# Reshaping a minibinder for the MPN domain of ABO_0214

The starting design is a 65-residue helical minibinder that lays its first and third helices against the MPN domain of ABO_0214, a UPF0758 protein from Alcanivorax borkumensis. All structures here are modeled, so every effect on binding is a prediction, not a measurement.

Target sequence: PLDNPDKAGQLLTAQLRGLPFEVFACLFLDNKHRLIAFEKLFQGTIDAAAVYPREVVRRAMEHNAAAVILAHNHPSGVAEPSQSDHAITRRLVEALGLVEVRVLDHLVIGDGGWVSLASRGAV

Starting design: DDDDEAFDRFKKIARQLNRLFENGEGTVEEIIDIGLAALPVFEDNPELRRLLRQFLRRFAAKHSQ

Predicted structure:
């Protein structure tokens, strides 16, 4: 189970660090927070218009997920979340909540580590 | 943008069904029937019609005994 934030961060860093473009990805989790699936859902410049809540909801329901961890990388290597990252997070929390999927965190992956939006009170 | 409007409609339906359940304003079966009656809203959007069916199956599984 991904019951430790550092486990999710380590996994997502291994998958997303160093990519030359932004990738938005999800860890889909069961009701005990065990990993069901990891998917890279969107790539290219990631802003609020490029992340489609309908598609995230569709994939979460296809996996029958109880929870998700959201993630994306910044090719610059700087993990500081942007206002667009906050907006994307709010939209996804709202949409996934309607279908009873809990967003546990959104991790922004940089070269020196990650930033957890949940630890900043944004999730 | 047609997808954005259709997804907004999906969210409204899901919100309504959740509220009926949370408020005790119907059995799970009655709420499922209301959701199924809403499928024609998505006649021209098969992906969202499928999503609504998935929502209802998941709703039934989570809340039925």
């Amino acid at each position: 189970p991904l019951d430790n934030p550092d486990k999710a961060g380590q996994l997502l860093t291994a998958q997303l660090r160093g990519l030359p473009f932004e990738v938005f990805a999800c860890l889909f989790l069961d009701n005990k927070h065990r990993l069901i699936a990891f998917e890279k859902l969107f790539q290219g410049t990631i802003d609020a218009a490029a992340v489609y809540p309908r598609e995230v909801v569709r994939r979460a329901m296809e996996h029958n997920a109880a929870a998700v961890i959201l993630a994306h990388n910044h090719p610059s290597g700087v993990a500081e979340p942007s206002q667009s990252d906050h907006a994307i997070t709010r939209r996804l929390v709202e949409a996934l909540g309607l279908v009873e999927v809990r967003v546990l965190d959104h991790l922004v992956i940089g070269d020196g580590g990650w930033v957890s939006l949940a630890s900043r009170g944004a999730v | 943008d047609d997808d954005d409007e259709a997804f907004d409609r999906f969210k409204k339906i899901a919100r309504q069904l959740n509220r009926l359940f949370e408020n005790g304003e119907g059995t799970v079966e009655e709420i499922i029937d209301i959701g199924l009656a809403a499928l024609p809203v998505f006649e021209d959007n098969p992906e969202l019609r499928r999503l609504l069916r998935q929502f209802l199956r998941r709703f039934a599984a989570k809340h039925s005994q």

On binder helix 1, Phe7 sits among target Pro53, Arg54, Val57 and Ala95, while Lys11 and Arg15 pair with target Glu94 and lean on Leu98. On helix 3, Phe55 meets target Val99, and polar side chains reach the target loops around Asn64 and Glu100. Both chains have an Arg58, so watch which is meant.

Each variant is built on, and compared with, the best design so far, called the reference. The starting design is the first reference.

## 1. D3N, A14E and R58F

Binder Asp3 forms a salt bridge with target Arg54, and Ala14 grazes target Leu98. The binder's Arg58 hydrogen-bonds to target Asn64 and the backbone of Ala65 and Val99.

Computed binding goes down sharply, and the binder cannot be placed reliably. Phenylalanine cannot supply arginine's hydrogen bonds, a plausible cause, though the three replacements are not separated.

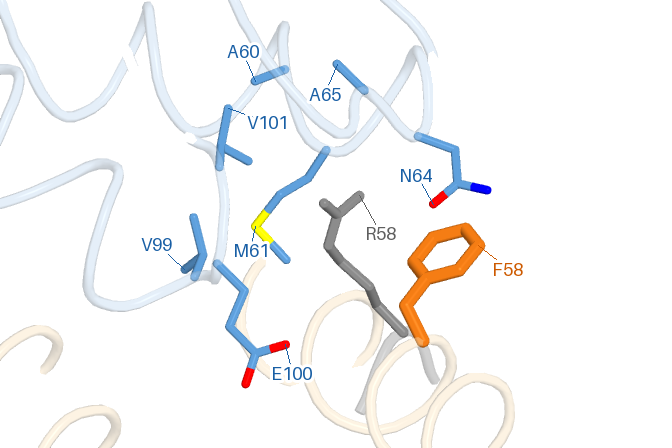
R58F on the reference pose near target Asn64, Ala65 and Val99, with the old side chain gray, the new one orange and target residues blue. The close-ups each come from a single predicted structure, whose polar contacts are dashed; the text counts only contacts that most of the models share.

## 2. D3S, F7L and F55L

These replacements alter binder Asp3, paired with target Arg54; Phe7, nestled in the target patch around Val57; and Phe55, resting on target Val99.

The variant ranks lower. The binder adopts a different pose in which none of the new residues keeps a steady contact. The leucines may be too small to stand in for the rings, but the lost charge could also matter.

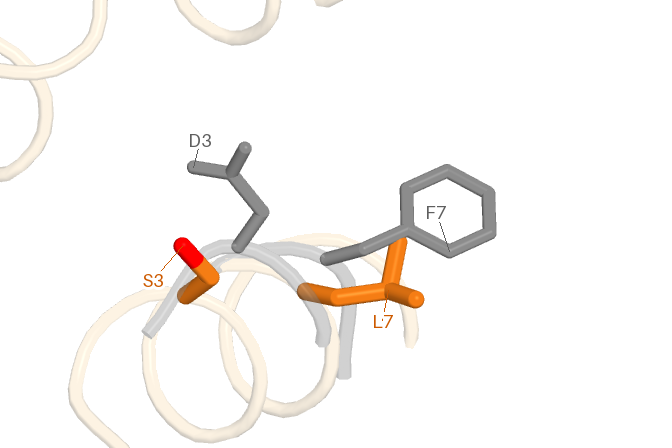
F7L and D3S, with the reference binder laid onto the variant's pose.

## 3. K11I and A14V

Binder Lys11 bridges to target Glu94 and lies against Leu98, which binder Ala14 only just reaches.

Predicted affinity decreases greatly, with no dependable pose. Both new side chains branch at the beta carbon, close to the backbone, a shape that may fit poorly on this helix face.

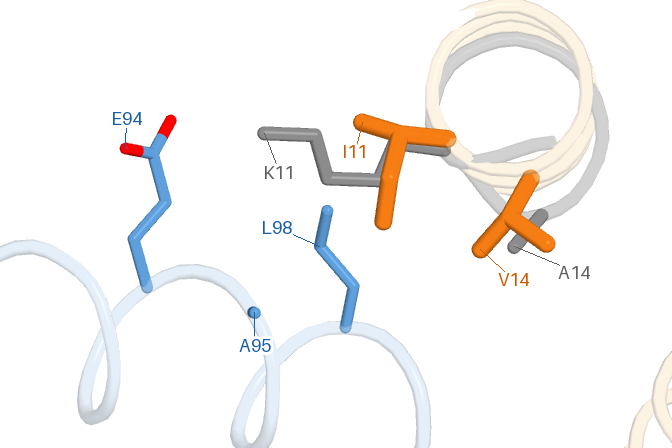
K11I and A14V beside target Glu94, Ala95 and Leu98.

## 4. F7V

Binder Phe7, whose ring touches target Pro53, Arg54, Val57 and Ala95, is replaced alone.

This variant comes out far behind in the prediction, and its placement is uncertain. Valine is still hydrophobic, which suggests that the patch needs the ring's size or shape as well as its nonpolar character.

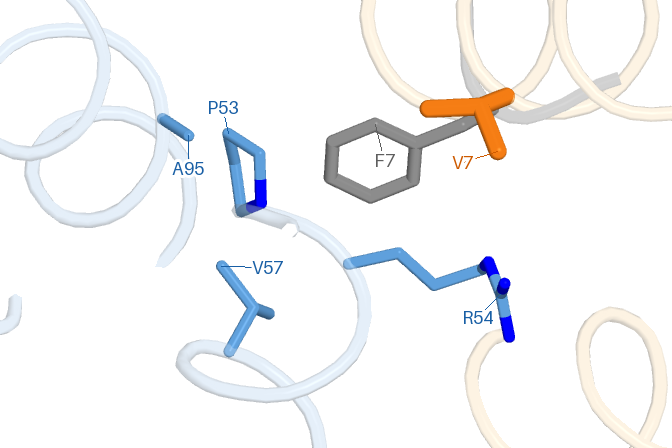
F7V on the reference pose, among target Pro53, Arg54, Val57 and Ala95.

## 5. L48V and R58K

Binder Leu48 rests against target Arg54, while the binder's Arg58 hydrogen-bonds to the target loops and the backbone of Val99.

The pair is expected to hurt badly, and no trustworthy pose emerges. Lysine keeps the charge but lacks arginine's broad, flat array of hydrogen-bond donors. That may matter, although L48V could share the blame.

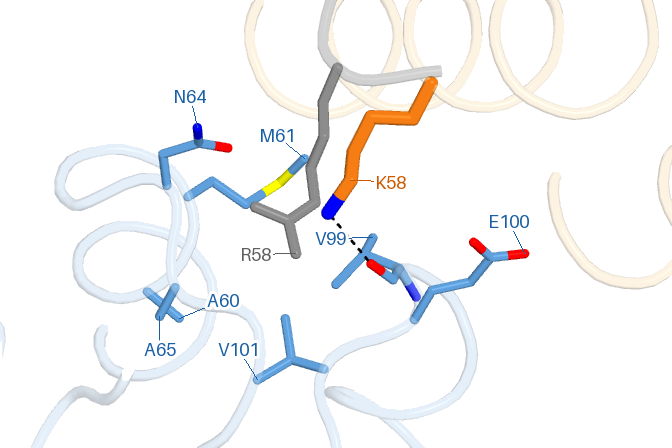
R58K near target Asn64, Ala65 and Val99.

## 6. F7E

Glutamate takes the place of binder Phe7, which covers target Pro53, Val57 and Ala95 and touches Arg54.

Computed binding goes down steeply, leaving no reliable contacts to inspect. Any attraction to target Arg54 probably fails to repay the cost of losing the ring and putting a charge on a largely nonpolar patch.

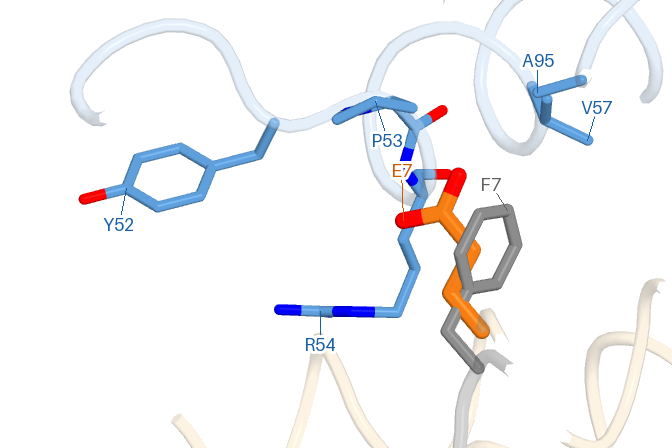
F7E on the reference pose, with target Tyr52, Pro53, Arg54, Val57 and Ala95.

## 7. Q54Y

In the reference, binder Gln54 on helix 3 hydrogen-bonds to target Glu62.

Predicted affinity decreases. The tyrosine lies against target Met61 instead, and this contact apparently does not make up for the lost hydrogen bond or the burden of fitting a bulky ring.

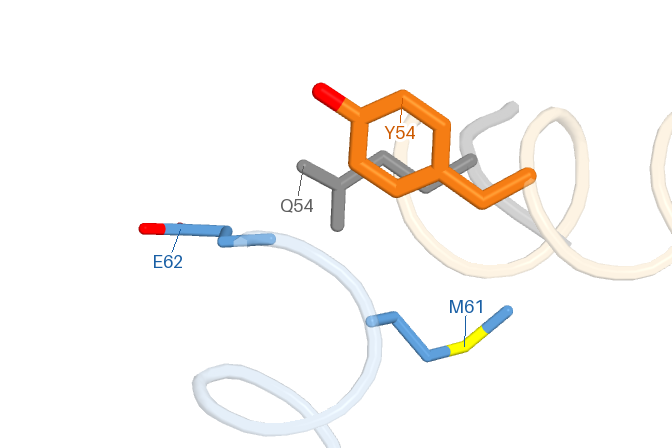
Q54Y beside target Met61 and Glu62.

## 8. N18D, L48S and R58V

Binder Asn18 hydrogen-bonds to the backbone of target Leu98, and Leu48 touches target Arg54. Binder Arg58 ties into target Asn64, Ala65 and Val99.

The variant ranks far lower and has no well-defined pose. Neither aspartate nor valine offers a side-chain donor to a backbone carbonyl, so lost hydrogen bonds are a reasonable, if unisolated, explanation.

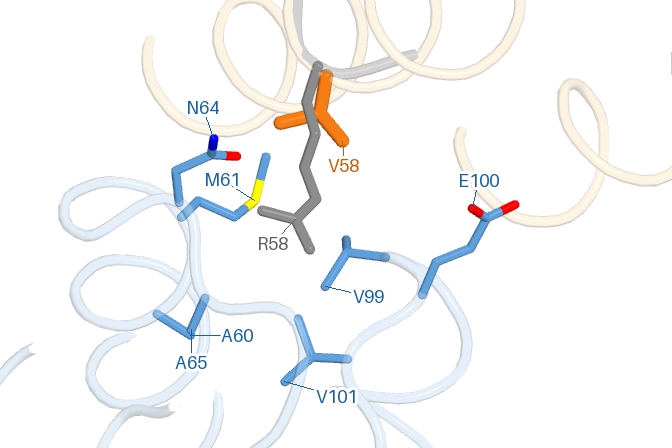
R58V on the reference pose, near target Asn64, Ala65 and Val99.

## 9. A14L

Binder Ala14, on helix 1, brushes target Leu98 with its small side chain.

Computed binding goes up, and this variant becomes the reference. Leu14 now sits firmly against target Leu98, probably filling space that alanine leaves open. Unlike the glutamate and valine tried here in combinations, leucine is both nonpolar and well suited to a helix.

Elsewhere, the backbone of binder Asp3 gains a hydrogen bond to target Arg54, while binder Phe10, Leu51 and Gln54 lose their respective contacts with target Val99, Val57 and Glu62.

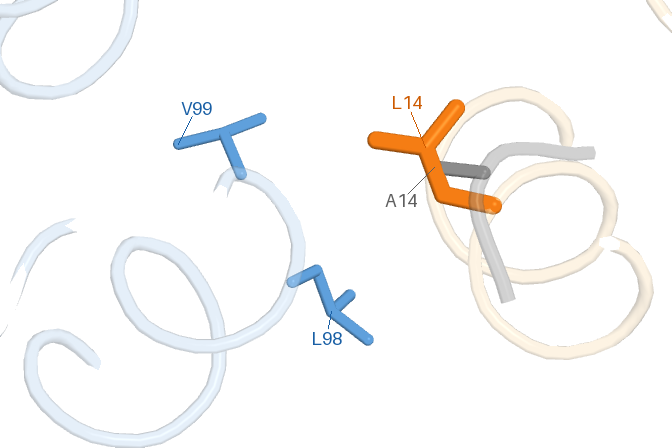
A14L next to target Leu98 and Val99.

## 10. D3N, F7I and L48V

Binder Asp3, Phe7 and Leu48 all contact target Arg54, and Phe7 also covers the adjoining nonpolar patch.

The combination falls far behind the new reference in the prediction, with its pose unresolved. Given the result of F7V, losing the ring may be enough to explain this, though the other replacements could contribute.

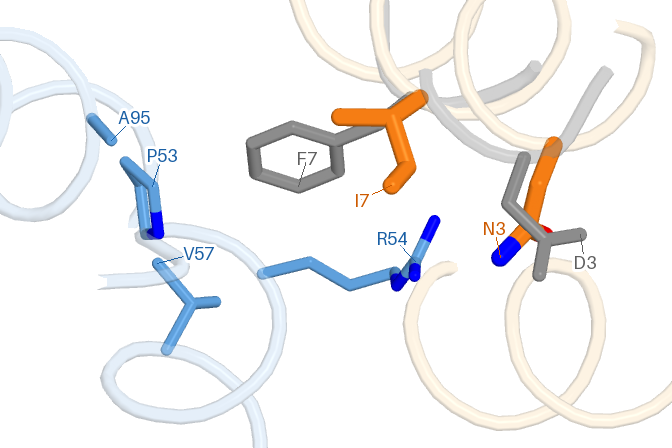
F7I and D3N on the reference pose, by target Pro53, Arg54, Val57 and Ala95.

## 11. F55Y, K62Y and H63R

Binder Phe55 touches target Val99. Further along helix 3, Lys62 skims target Glu100, and His63 hydrogen-bonds to it.

A large decrease in predicted affinity follows, and the binder has no secure placement. The added hydroxyl at position 55 may be unwelcome beside valine, but its effect cannot be told apart from the changes near target Glu100.

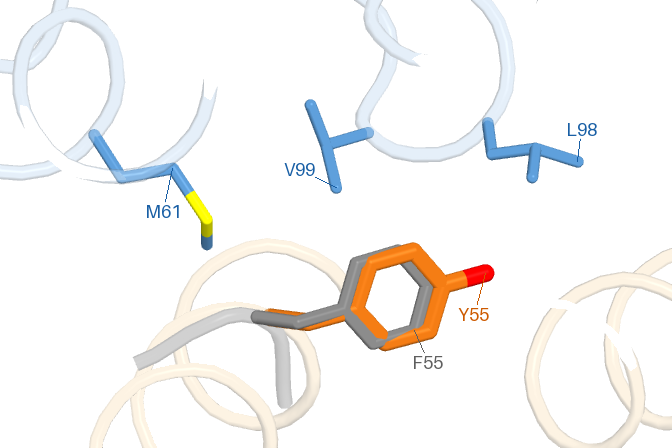
F55Y among target Met61, Leu98 and Val99.

## 12. L48M and L51G

Binder Leu48 leans on target Arg54, and binder Leu51 on target Met61.

These replacements are expected to hurt severely, and the modeled complex is unreliable. Glycine removes a side chain and tends to loosen helices, so a less stable helix 3 is one possible cause.

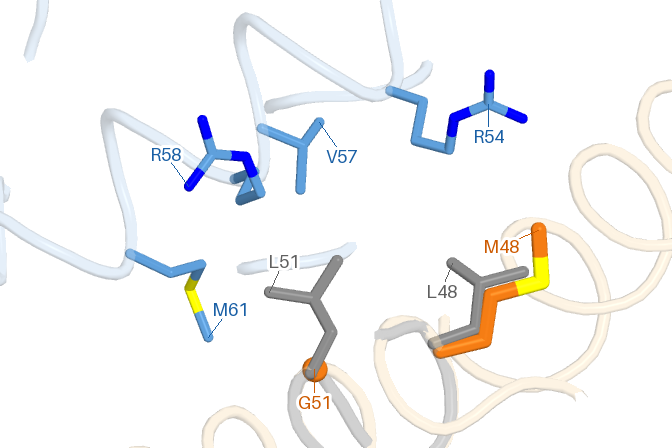
L51G and L48M on the reference pose, facing target Arg54, Val57, Arg58 and Met61.

## 13. L48Q, F55Y and F59Y

Along binder helix 3, Leu48 meets target Arg54, Phe55 meets target Val99, and Phe59 makes glancing contact with target Glu100.

The variant ranks much lower, without a convincing pose. Each replacement adds a polar group, which may be costly to shield from water. F55Y has now appeared in two such losses, though never alone.

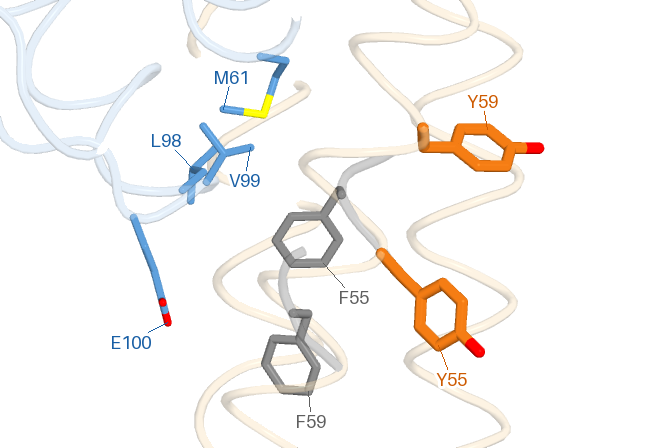
F55Y and F59Y near target Met61, Leu98, Val99 and Glu100.

## 14. N18K, L48M and F55K

Binder Asn18 bonds to the backbone of target Leu98, while binder Leu48 and Phe55 lie against target Arg54 and Val99, respectively.

Computed binding goes far down, and no arrangement is dependable. A charged lysine facing nonpolar Val99 is a likely liability, although the other replacements are not cleared.

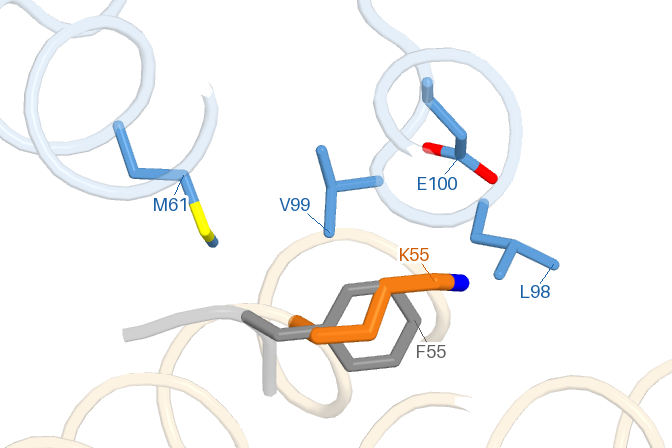
F55K with target Met61, Leu98, Val99 and Glu100.

## 15. N18H and K62R

Binder Asn18 holds the backbone of target Leu98 through a hydrogen bond, and binder Lys62 hardly reaches target Glu100.

Predicted affinity increases, so both replacements join A14L in the reference. His18 keeps the backbone bond and also rests against target Leu98 and Glu100. Arg62 lies along Glu100, forming a salt bridge with its side chain and a hydrogen bond to its backbone. A fuller grip on this loop probably explains the gain, though neither replacement can claim it alone.

Binder Phe10 also regains target Val99, and binder Arg50 pairs with target Glu62 while coming close to the like-charged target Arg58.

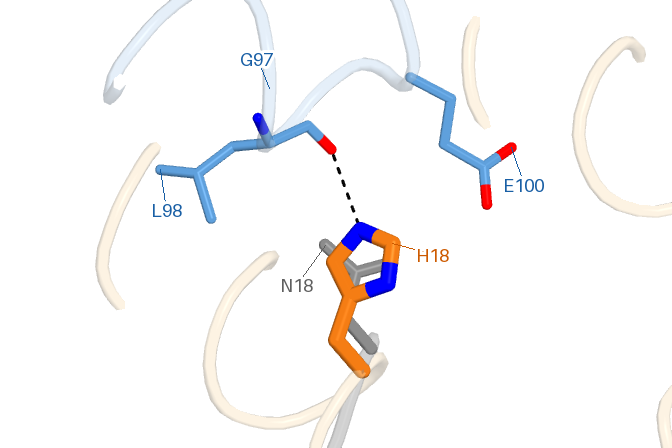
N18H beside target Gly97, Leu98 and Glu100.

## 16. R15N, F55M and R58Q

Binder Arg15 pairs with target Glu94 and touches Leu98, and binder Phe55 covers target Val99 and Glu100. The binder's Arg58 lies against target Met61 and bonds to Asn64, Ala65 and Val99.

In the prediction, this variant comes out far behind. The binder shifts to another pose, where none of the new side chains has a lasting contact. Removing supports from both helices at once probably undoes the original fit.

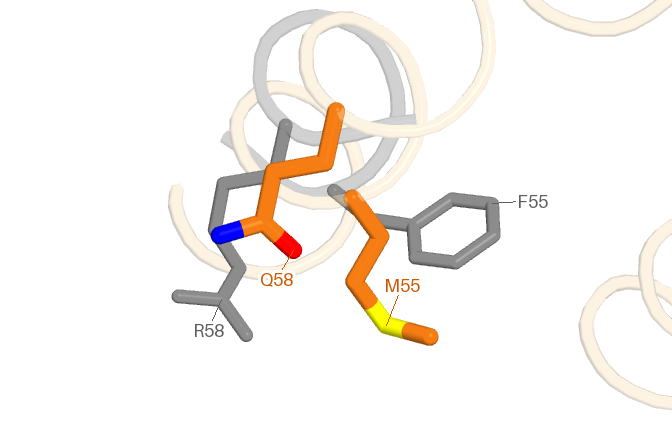
R58Q and F55M, with the reference binder superimposed on the variant's pose.

## 17. K11L

Binder Lys11 makes a salt bridge with target Glu94 and runs alongside Leu98.

Computed binding is essentially unchanged, and the reference keeps lysine. Leu11 contacts target Ala95 and Leu98, so nonpolar packing seems to offset the lost bridge. Meanwhile, binder Gln54 gains a hydrogen bond to the backbone of target Met61, and binder Leu48 leaves target Arg54. The result suggests that losing lysine's charge does not by itself explain variant 3.

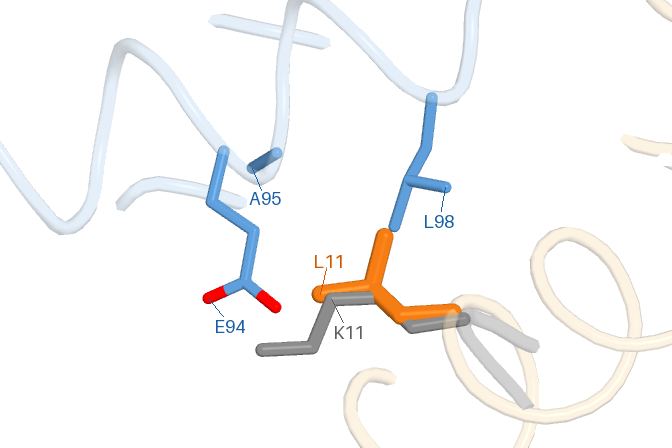
K11L near target Glu94, Ala95 and Leu98.

## 18. D3E, L51T and Q54L

Binder Asp3 holds target Arg54 by a salt bridge and a backbone hydrogen bond. Binder Leu51 touches target Arg58 and Met61, and binder Gln54 now also rests on Met61.

The variant ranks higher and becomes the reference. Glu3 keeps the salt bridge but not the backbone bond, Thr51 stays on target Met61, and Leu54 spans target Met61 and Glu62.

Other contacts shift too. Binder Asp4 pairs with target Arg54, Phe10 reaches target Val57, and binder Arg58 bonds to the backbone of target Glu100. Binder Leu48 loses its contact, and binder Arg50 no longer crowds target Arg58. Better charge pairing and a leucine that fits more easily than tyrosine may both contribute, but the credit cannot be divided.

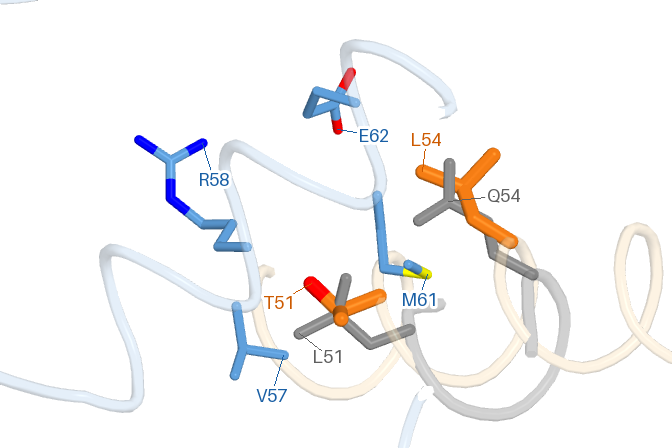
L51T and Q54L facing target Val57, Arg58, Met61 and Glu62.

## 19. D1E and F10V

Binder Asp1, at the chain's tip, has only a marginal contact with target Arg54. Binder Phe10 spans target Val57 and Val99.

Predicted affinity decreases sharply. Neither new residue holds on to the target, and binder Lys11 loses its bridge to target Glu94. Shortening Phe10 is the likelier cause, since Asp1 does so little, but it is not tested alone.

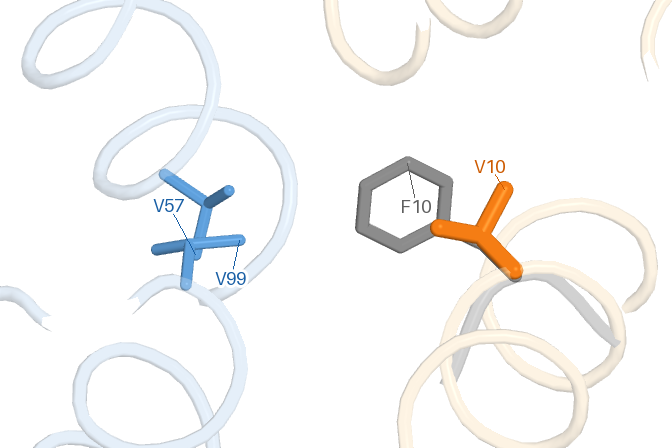
F10V near target Val57 and Val99.

## The final design and what this target wants

Variant 18 is the best overall. It carries D3E, A14L, N18H, L51T, Q54L and K62R, ranks far higher than the starting design, and has a confidently predicted interface.

Final design: DDEDEAFDRFKKILRQLHRLFENGEGTVEEIIDIGLAALPVFEDNPELRRTLRLFLRRFAARHSQ

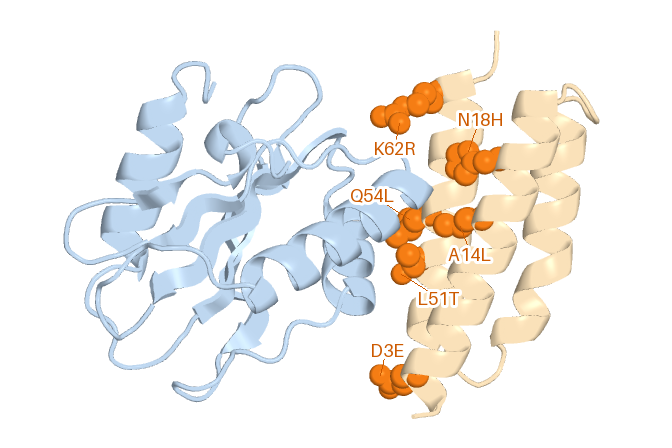
The whole final complex, with the target pale blue, the binder pale orange and side chains that differ from the start as orange spheres.

The predictions favor large nonpolar side chains over target Pro53, Val57, Ala95, Leu98 and Val99. Single replacements give the clearest support to phenylalanine at binder position 7 and leucine at 14. Combined replacements also point to keeping phenylalanine at 10 and 55. Beside target Met61, binder Thr51 and Leu54 are favored as part of a set with Glu3.

Around this center, the favored designs match the target's charges and backbone. Acidic binder residues at 3 and 4 meet target Arg54, and binder Lys11 and Arg15 meet target Glu94, although leucine serves about as well at 11. Binder Arg50 pairs with target Glu62, and binder Glu47 with target Arg58, despite lying near target Glu55. Binder His18, Arg58, Arg62 and His63 supply hydrogen bonds in and beside the target's Asn64 and Glu100 loops.

The predictions disfavor a smaller or charged residue at binder position 7 and tyrosine at 54. With less certainty, because the replacements come in groups, they also argue against replacing binder Arg58, shrinking Phe10, adding polarity at 55 or putting glycine in helix 3.